The surface this binder covered was a helical face of ribosome-recycling factor from Maricaulis maris, rich in glutamate, lysine and arginine, with some nonpolar side chains among them. The design was a 93-residue minibinder that lay against it mainly through helices 1 and 3. All the structures and binding changes here were computed predictions, with nothing measured in an experiment.

Target sequence: MSDEYDENDLKRRMDGAIESLRKEFAGLRTGRASAGLLEPIKVDAYGTPTPINQLGNISVPEPRMITLQVWDKNMVAAVDKAIRNSGIGLNPVMEGQLLRIPIPPLNEERRAEIAKLAGNYAEHARVAVRNVRRDGMDALKKMEKDGDLSEDEQKAFSEDVQKLTNEAIKRIDENLKSKQEEIMQV

Starting binder: SDDFDRVFDALMRLSAANLRLFEDDSDENREAFRRAARDYFELLGSVDLSPKVVRLFMAIAEAYRSSLLEVLGEDEVRELAERAEREQREKAQ

Structure prediction before any mutation:
Amino acid sequence: MSDEYDENDLKRRMDGAIESLRKEFAGLRTGRASAGLLEPIKVDAYGTPTPINQLGNISVPEPRMITLQVWDKNMVAAVDKAIRNSGIGLNPVMEGQLLRIPIPPLNEERRAEIAKLAGNYAEHARVAVRNVRRDGMDALKKMEKDGDLSEDEQKAFSEDVQKLTNEAIKRIDENLKSKQEEIMQV
Amino acid sequence: SDDFDRVFDALMRLSAANLRLFEDDSDENREAFRRAARDYFELLGSVDLSPKVVRLFMAIAEAYRSSLLEVLGEDEVRELAERAEREQREKAQ
């Protein structure tokens, strides 16, 4: 086969578009509880700025609730204060060494804005996939004209490119639907 | 609000119909997508939401542009959007 057509390279490039989409979705703050919300917060642990995950176990039992089981009973108040003063808008409820941290819901305008951004990111990913398809189809047409492929081979490989494209677009749309479900729940 | 939840539910039905259409491009799935699209735009015309929120939901339809154009056609998509916008303007008066 010609060095210009490489189905594995096309698939790798389409997978790259989907991975970029997933990273963009991860950057959208939906107001849903996640352990990542607490990652920027440092607690003064005996003079040392210490991440929360080194002071207790973080769990997400419900979509808008984080729980934090603080290992050292002497640190609970410092952890509570650090979360309150973080500027994120979180107000823990202390139950001994357990902090229950409700996450406020997003307002309707912000949820609609996030949904619009998600749709835009999905369309950007679809465009990237279509560009990869075009490159593959163009390479196959050139190889047939140059005599490197028969007409039947070019047709068969073109069907393979279209199949890769359809699978990639389906994955993009599944990711969008899943993100929309997340946005609706918050 | 109830109207926000209704629009978001309609968006979710449109999203699901789009995915089913992509998985199997049958007459049944084309009709389901068409119905979900019409329902979405008609609901946007009738809801009591802020103009900014309505415009954002109108813009979200671009995520389904290829299917909207293929199944409904450009003329119907434009007419649905224009009707929804007109209904919203009339409610604001």
């Amino acid at each position: 086969m010609s060095d210009e057509y490489d189905e594995n390279d096309l698939k790798r490039r389409m997978d790259g578009a989907i991975e970029s989409l997933r990273k963009e979705f991860a950057g959208l703050r939906t107001g849903r509880a996640s352990a990542g919300l607490l990652e920027p917060i440092k607690v003064d642990a005996y003079g040392t700025p210490t991440p929360i995950n080194q002071l207790g176990n973080i769990s997400v039992p419900e979509p808008r609730m984080i729980t934090l089981q603080v290992w050292d009973k002497n640190m609970v108040a410092a952890v509570d204060k650090a979360i309150r003063n973080s500027g994120i808008g979180l107000n823990p409820v202390m139950e001994g060494q357990l902090l229950r941290i409700p996450i406020p819901p997003l307002n309707e305008e912000r949820r609609a804005e996030i949904a619009k951004l998600a749709g835009n990111y999905a369309e950007h990913a679809r465009v990237a996939v279509r560009n990869v398809r075009r490159d593959g189809m163009d390479a196959l047409k050139k190889m047939e004209k140059d005599g490197d492929l028969s007409e039947d081979e070019q047709k068969a490989f073109s069907e393979d490119v279209q199949k890769l494209t359809n699978e990639a677009i389906k994955r993009i749309d599944e990711n969008l639907k899943s993100k929309q479900e997340e946005i609706m729940q918050v | 609000s109830d109207d926000f939840d209704r629009v978001f539910d309609a968006l979710m039905r449109l999203s699901a119909a789009n995915l089913r259409l992509f998985e199997d491009d049958s007459d049944e799935n084309r009709e389901a997508f068409r119905r979900a699209a019409r329902d979405y735009f008609e609901l946007l015309g009738s809801v009591d939401l802020s103009p900014k929120v309505v415009r954002l939901f109108m813009a979200i339809a671009e995520a389904y542009r290829s299917s909207l154009l293929e199944v409904l056609g450009e003329d119907e998509v434009r007419e649905l959007a224009e009707r929804a916008e007109r209904e919203q303007r009339e409610k604001a008066q």

Each trial made one swap in the baseline, meaning the best design up to that point. A swap was carried forward only if it improved on that baseline.

In trial 1, the sequence containing Met12→Asp was predicted to bind the target more loosely than the starting design. Met12, on binder helix 1, had rested against the target's Gln180 and Glu181. Aspartate formed a salt bridge with target Lys177 but also put a negative charge beside Glu181. Elsewhere, binder Phe8 lost contact with target Ala115, and binder Ser66 lost its hydrogen bond to target Arg130. Lost packing and charge repulsion probably outweighed the new ion pair.

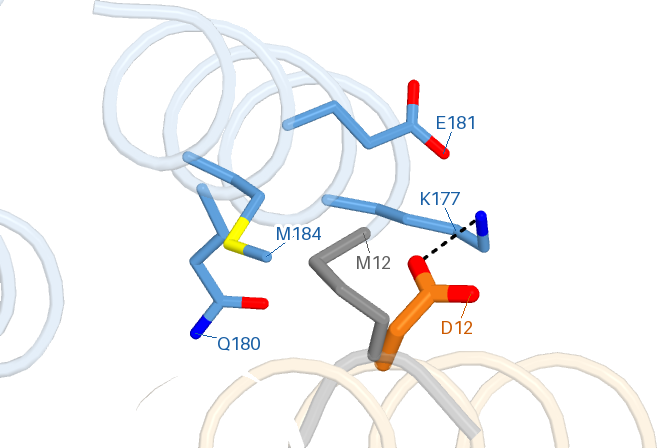
Met12→Asp, with the old side chain in gray, the new one in orange, and target Lys177, Gln180, Glu181 and Met184 in blue. Each close-up shows one of several predicted models, with close polar atoms joined by dashes; the text goes by what most predictions agree on, which may be fewer bonds.

In trial 2, Phe4→Asn sharply reduced predicted binding. The ring, near the start of helix 1, had lain against target Glu108 and Arg111, whose side chains offer hydrocarbon surface below their charged tips. The smaller, polar asparagine kept no lasting contact, and the binder settled into a different pose. That suggested the ring helped hold this end in place.

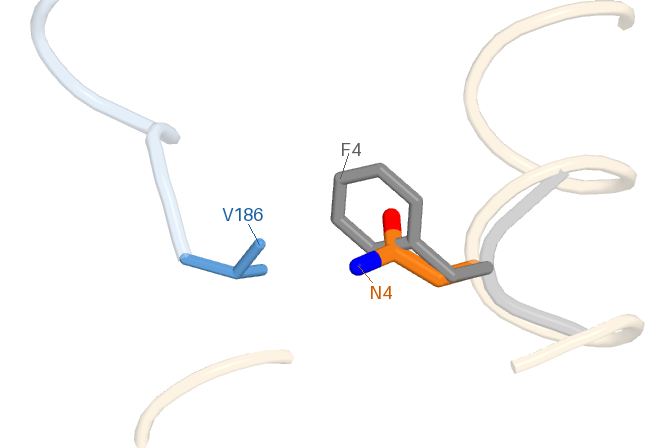
Phe4→Asn, with the old binder superimposed on the new pose and target Val186 drawn.

Trial 3's binder, with Phe8→Asp, was a much weaker predicted hit than the baseline. Phe8 on helix 1 had nestled among target Ala115, Gln180, Ile183 and Met184, a largely nonpolar patch. Aspartate only grazed Met184, while binder Met12 came off target Glu181 and binder Ser15 lost its hydrogen bond to target Gln180. A short carboxylate, costly to pull out of water, was probably a poor match for that patch.

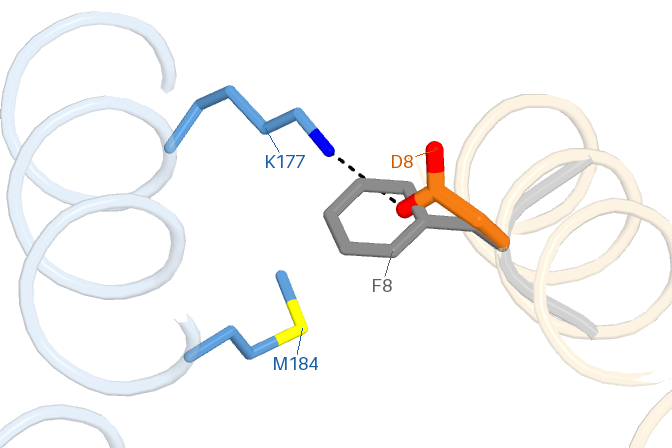
Phe8→Asp, with the old binder overlaid on the new pose, alongside target Lys177 and Met184.

With Lys52→Ile in trial 4, the sequence was modelled as binding far more loosely. Lys52 on helix 3 had leaned on target Glu109 and formed salt bridges with both Glu109 and Glu113. Isoleucine has no charge to offer those acids, which was the likely problem. The variant could not be placed reliably on the target, though, so its own contacts remained unknown.

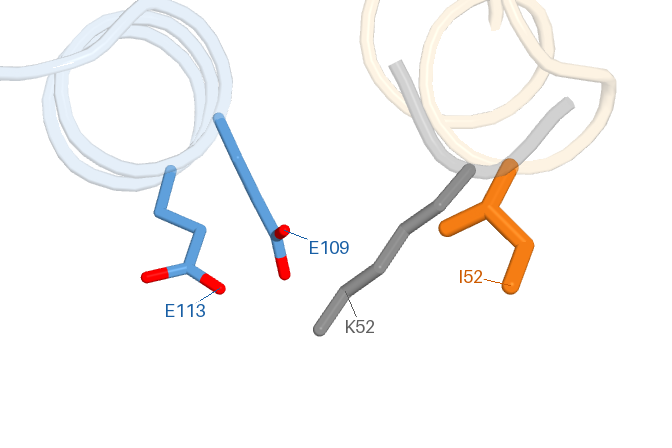
Lys52→Ile, with the variant superimposed on the earlier design's pose beside target Glu109 and Glu113.

In trial 5, Ala37→Val boosted predicted binding. This position sat on helix 2, and neither side chain made a persistent contact with the target, so the contacts did not explain the gain. An effect on the binder's own packing was possible, but only a guess. The Val37 design became the baseline.

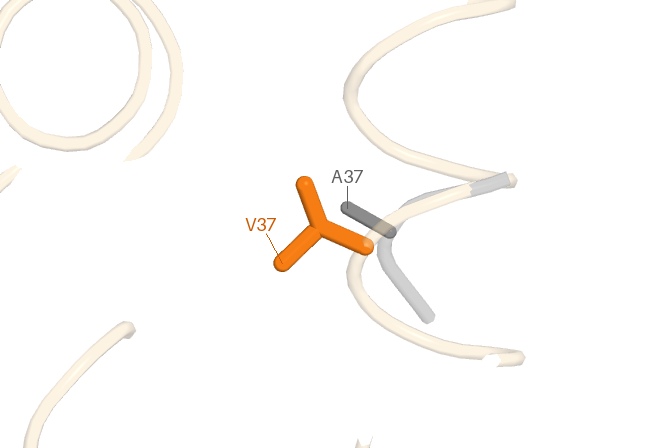
Ala37→Val, with no target residue near enough to be drawn.

The binder with Met12→Ser, in trial 6, came out as a weaker computed hit than the new baseline. Where methionine had reached from helix 1 across target Gln180 and Glu181, serine only brushed Lys177 and Glu181. Since serine carries no charge, this suggested that losing the long, nonpolar side chain was costly even without the repulsion that aspartate had brought.

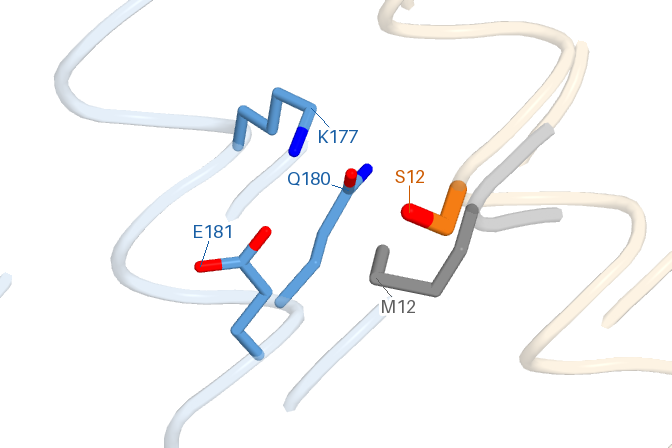
Met12→Ser beside target Lys177, Gln180 and Glu181.

In trial 7, the sequence carrying Phe22→Trp was predicted to hold the target more loosely. Phe22, toward the far end of helix 1, had contacted target Asn166, Ile169 and Lys170. Tryptophan kept Ile169 and reached Arg130 but gave up the others, and binder Glu23 lost its salt bridge with target Lys170. The larger ring may have been too bulky to sit comfortably there.

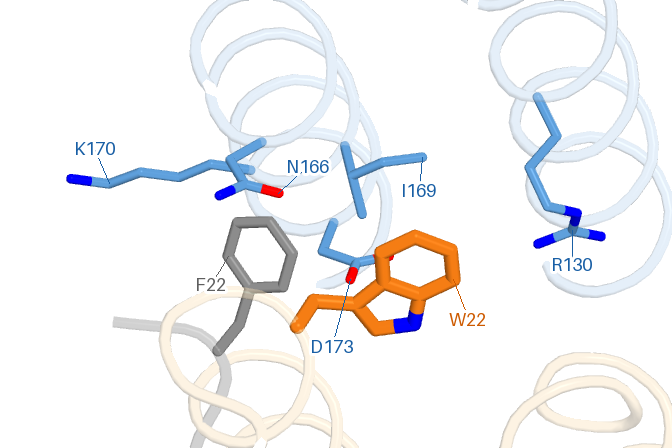
Phe22→Trp among target Arg130, Asn166, Ile169, Lys170 and Asp173.

Ala59→Gly, in trial 8, did not appreciably alter modelled binding. The alanine methyl on helix 3 had rested against target Lys116, and glycine left only a glancing touch. That small contact apparently contributed little. With no gain from the swap, Ala59 stayed.

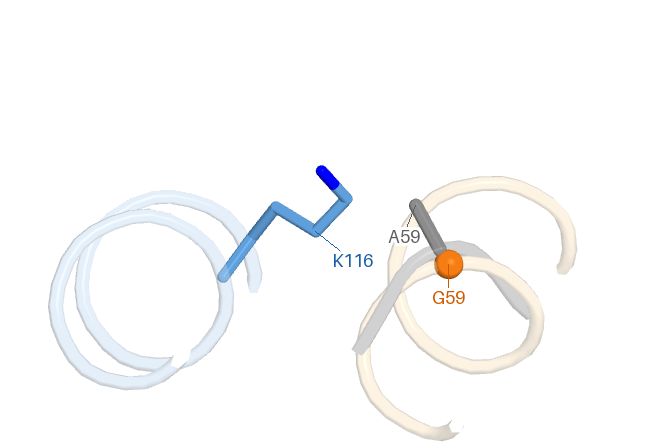
Ala59→Gly next to target Lys116.

Trial 9 repeated Met12→Asp, now alongside Val37, and gave a far weaker predicted hit than the baseline. Packing against target Gln180 and Glu181 again gave way to a salt bridge with Lys177 and a like charge near Glu181. Binder Leu11 gained contact with target Gln180, which did not rescue the design. The direction matched trial 1, although the contacts did not explain why the penalty was larger.

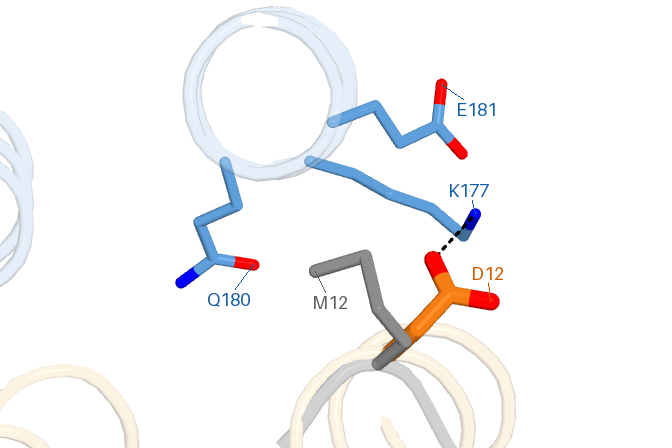
Met12→Asp shown with target Lys177, Gln180 and Glu181.

In trial 10, the sequence containing Asp9→Gln was computed to bind about as tightly as the baseline. Asp9 on helix 1 had only skimmed target Met184, whereas glutamine settled against it. A longer, neutral side chain is a reasonable neighbor for methionine, but the closer contact brought no clear benefit, and the swap was not kept.

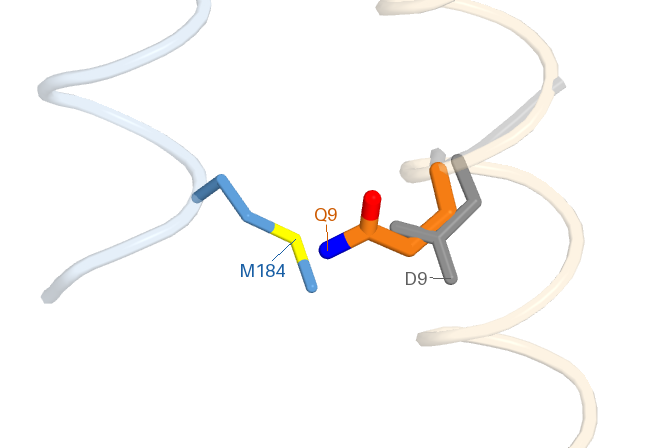
Asp9→Gln beside target Met184.

In trial 11, Phe22→Leu strengthened predicted binding. The helix 1 ring's contacts with target Asn166, Ile169 and Lys170 were replaced by leucine lying against target Asp173. Taken with the tryptophan result, this suggested that a smaller aliphatic side chain fitted the site better than an aromatic one, though the contacts alone did not show why. Leu22 joined Val37 in the baseline.

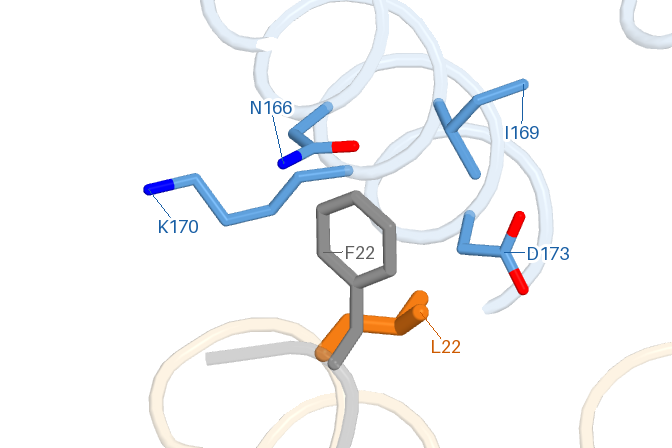
Phe22→Leu among target Asn166, Ile169, Lys170 and Asp173.

Trial 12's binder, with Glu62→Asp, was a predicted hit comparable to that baseline. The swap shortened a helix 3 side chain while keeping its charge, and neither version consistently touched the target. A salt bridge appeared between binder Arg65 and target Glu123 without any evident payoff, so Glu62 stayed.

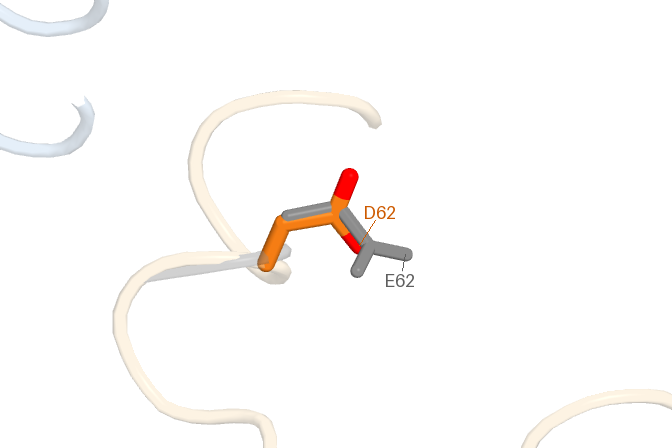
Glu62→Asp, with no target residue within drawing distance.

In trial 13, the sequence with Leu11→Ala was predicted to bind much more loosely. Leu11 on helix 1 had only grazed target Gln180, and alanine made no stable contact. Other residues changed partners, however: binder Met12 and Leu19 both came off target Lys177, and Leu19 also left target Asp173, while binder Tyr64 gained target Leu176. Leu11 may therefore have mattered as a support, keeping helix 1 positioned so that its neighbors could reach the target.

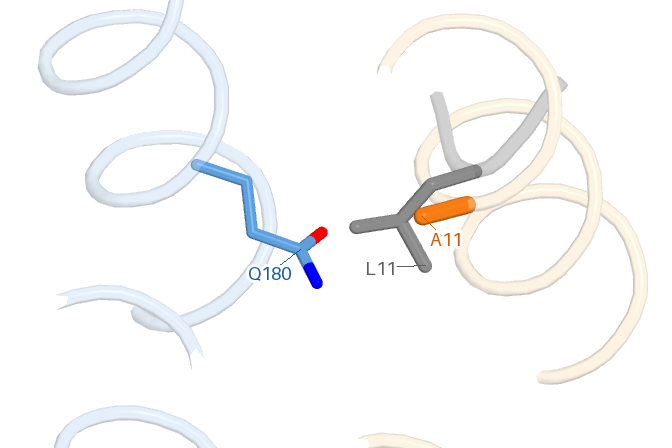
Leu11→Ala near target Gln180.

Phe57→Leu, in trial 14, left computed binding essentially unchanged. Both side chains reached from helix 3 to target Ala112, although binder Leu56 lost contact with target Lys116 in the variant. Leucine apparently supplied enough nonpolar surface to stand in for the ring, but it offered no advantage and was not carried forward.

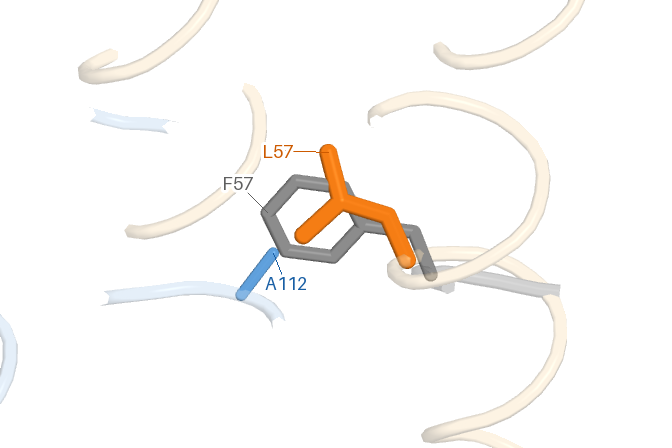
Phe57→Leu beside target Ala112.

The binder with Ala16→Pro, in trial 15, was a far weaker modelled hit than the baseline. Alanine had lightly touched target Lys177, and proline held no regular contact. Binder Met12 and Leu19 both lost Lys177, and Leu19 also traded target Glu174 for Lys170, while binder Ser66 gained a hydrogen bond to target Glu123. Proline cannot donate the backbone hydrogen bond a helix needs, so it probably distorted helix 1 in the middle of its binding face.

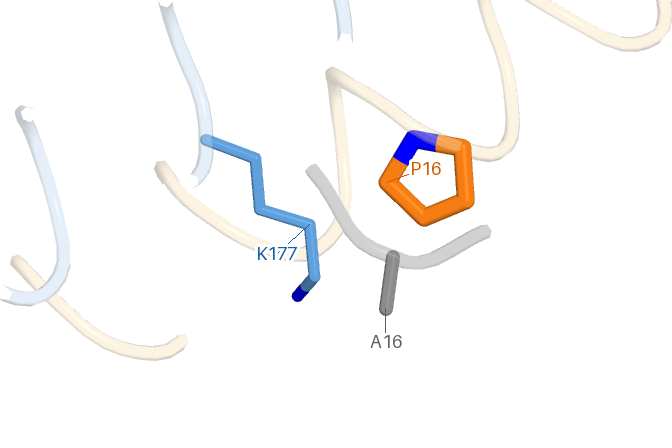
Ala16→Pro near target Lys177.

In trial 16, the sequence containing Asp9→Thr was expected to bind with roughly unchanged tightness. Threonine, like aspartate, made only a passing contact with target Met184. Together with the glutamine result, this suggested that the negative charge at this helix 1 position mattered little. The baseline kept Asp9.

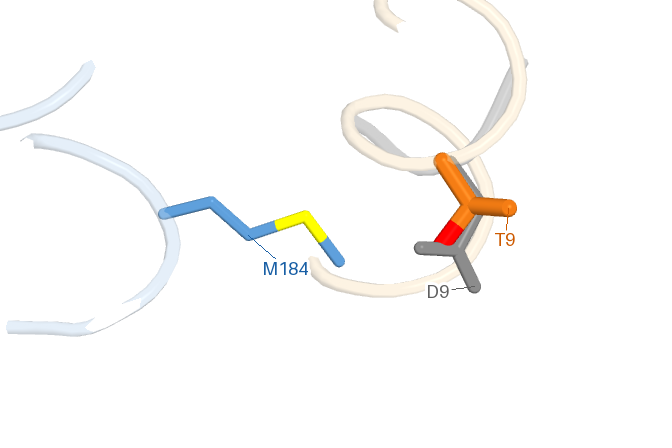
Asp9→Thr next to target Met184.

In trial 17, Ala16→Lys made little difference to predicted binding. Lysine lay against target Lys177, which alanine had scarcely reached, and any benefit from that packing may have been offset by their shared positive charge. Lysine also suits a helix well, so its tolerance here supported a backbone explanation for the proline result. Ala16 was retained.

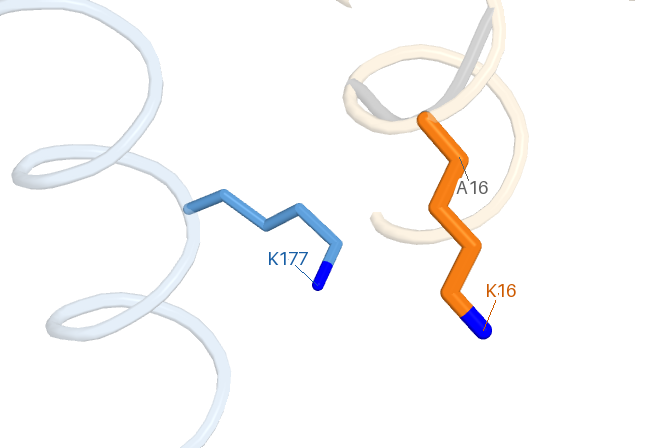
Ala16→Lys beside target Lys177.

Trial 18's binder, with Leu56→Met, was a computed hit on a par with the baseline. Leu56 on helix 3 had contacted target Ala112, Glu113 and Lys116. Methionine kept Ala112 and Glu113, and binder Lys52 lost its salt bridge with Glu113. That particular bridge seemed dispensable here, even though replacing Lys52 itself had been costly. The swap was not adopted.

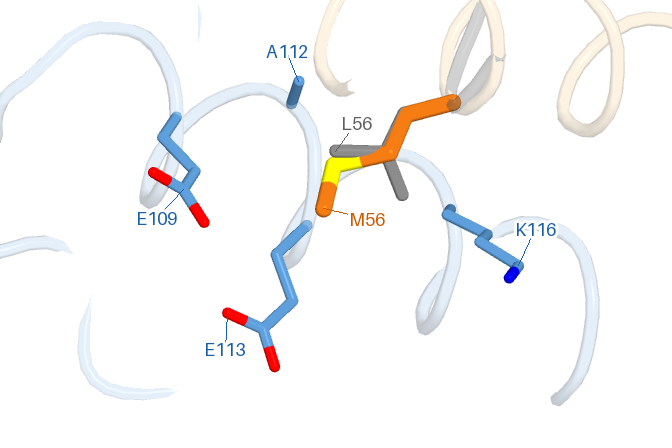
Leu56→Met among target Glu109, Ala112, Glu113 and Lys116.

The best design overall was the one from trial 11, carrying Ala37→Val and Phe22→Leu. It was predicted to bind better than the starting design, and its interface was modelled with confidence.

Final binder: SDDFDRVFDALMRLSAANLRLLEDDSDENREAFRRAVRDYFELLGSVDLSPKVVRLFMAIAEAYRSSLLEVLGEDEVRELAERAEREQREKAQ

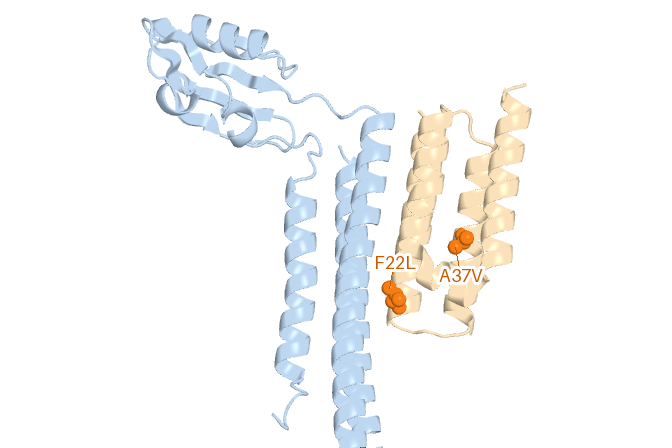
The whole final complex, with the target in pale blue, the binder in pale orange, and the side chains from Ala37→Val and Phe22→Leu as orange spheres.

Against this target, the predictions favored substantial nonpolar side chains along binder helix 1: Phe4 against target Glu108 and Arg111, Phe8 against target Gln180, Ile183 and Met184, and Met12 across target Lys177, Gln180 and Glu181. At binder position 22, they preferred leucine to phenylalanine, and phenylalanine to tryptophan. They also favored binder Leu11 and Val37 over alanine, despite little or no direct contact. The hydrogen bonds from binder Ser15 and Tyr64 to target Gln180, and from binder Asn18 to target Asp173, were present in both the starting and final models, but those binder residues were never swapped.

On helix 3, the predictions favored a positive Lys52 facing target Glu109 and Glu113, and accepted either of the nonpolar residues tried at each of positions 56 and 57. Binder positions 9, 59 and 62 tolerated the swaps made there, as position 16 tolerated lysine. The changes to avoid, by these predictions, were short polar or acidic residues at binder positions 4, 8 and 12, even when a salt bridge came with them, along with trimming Leu11, enlarging the ring at 22, replacing Lys52 with a nonpolar residue, and putting proline inside helix 1.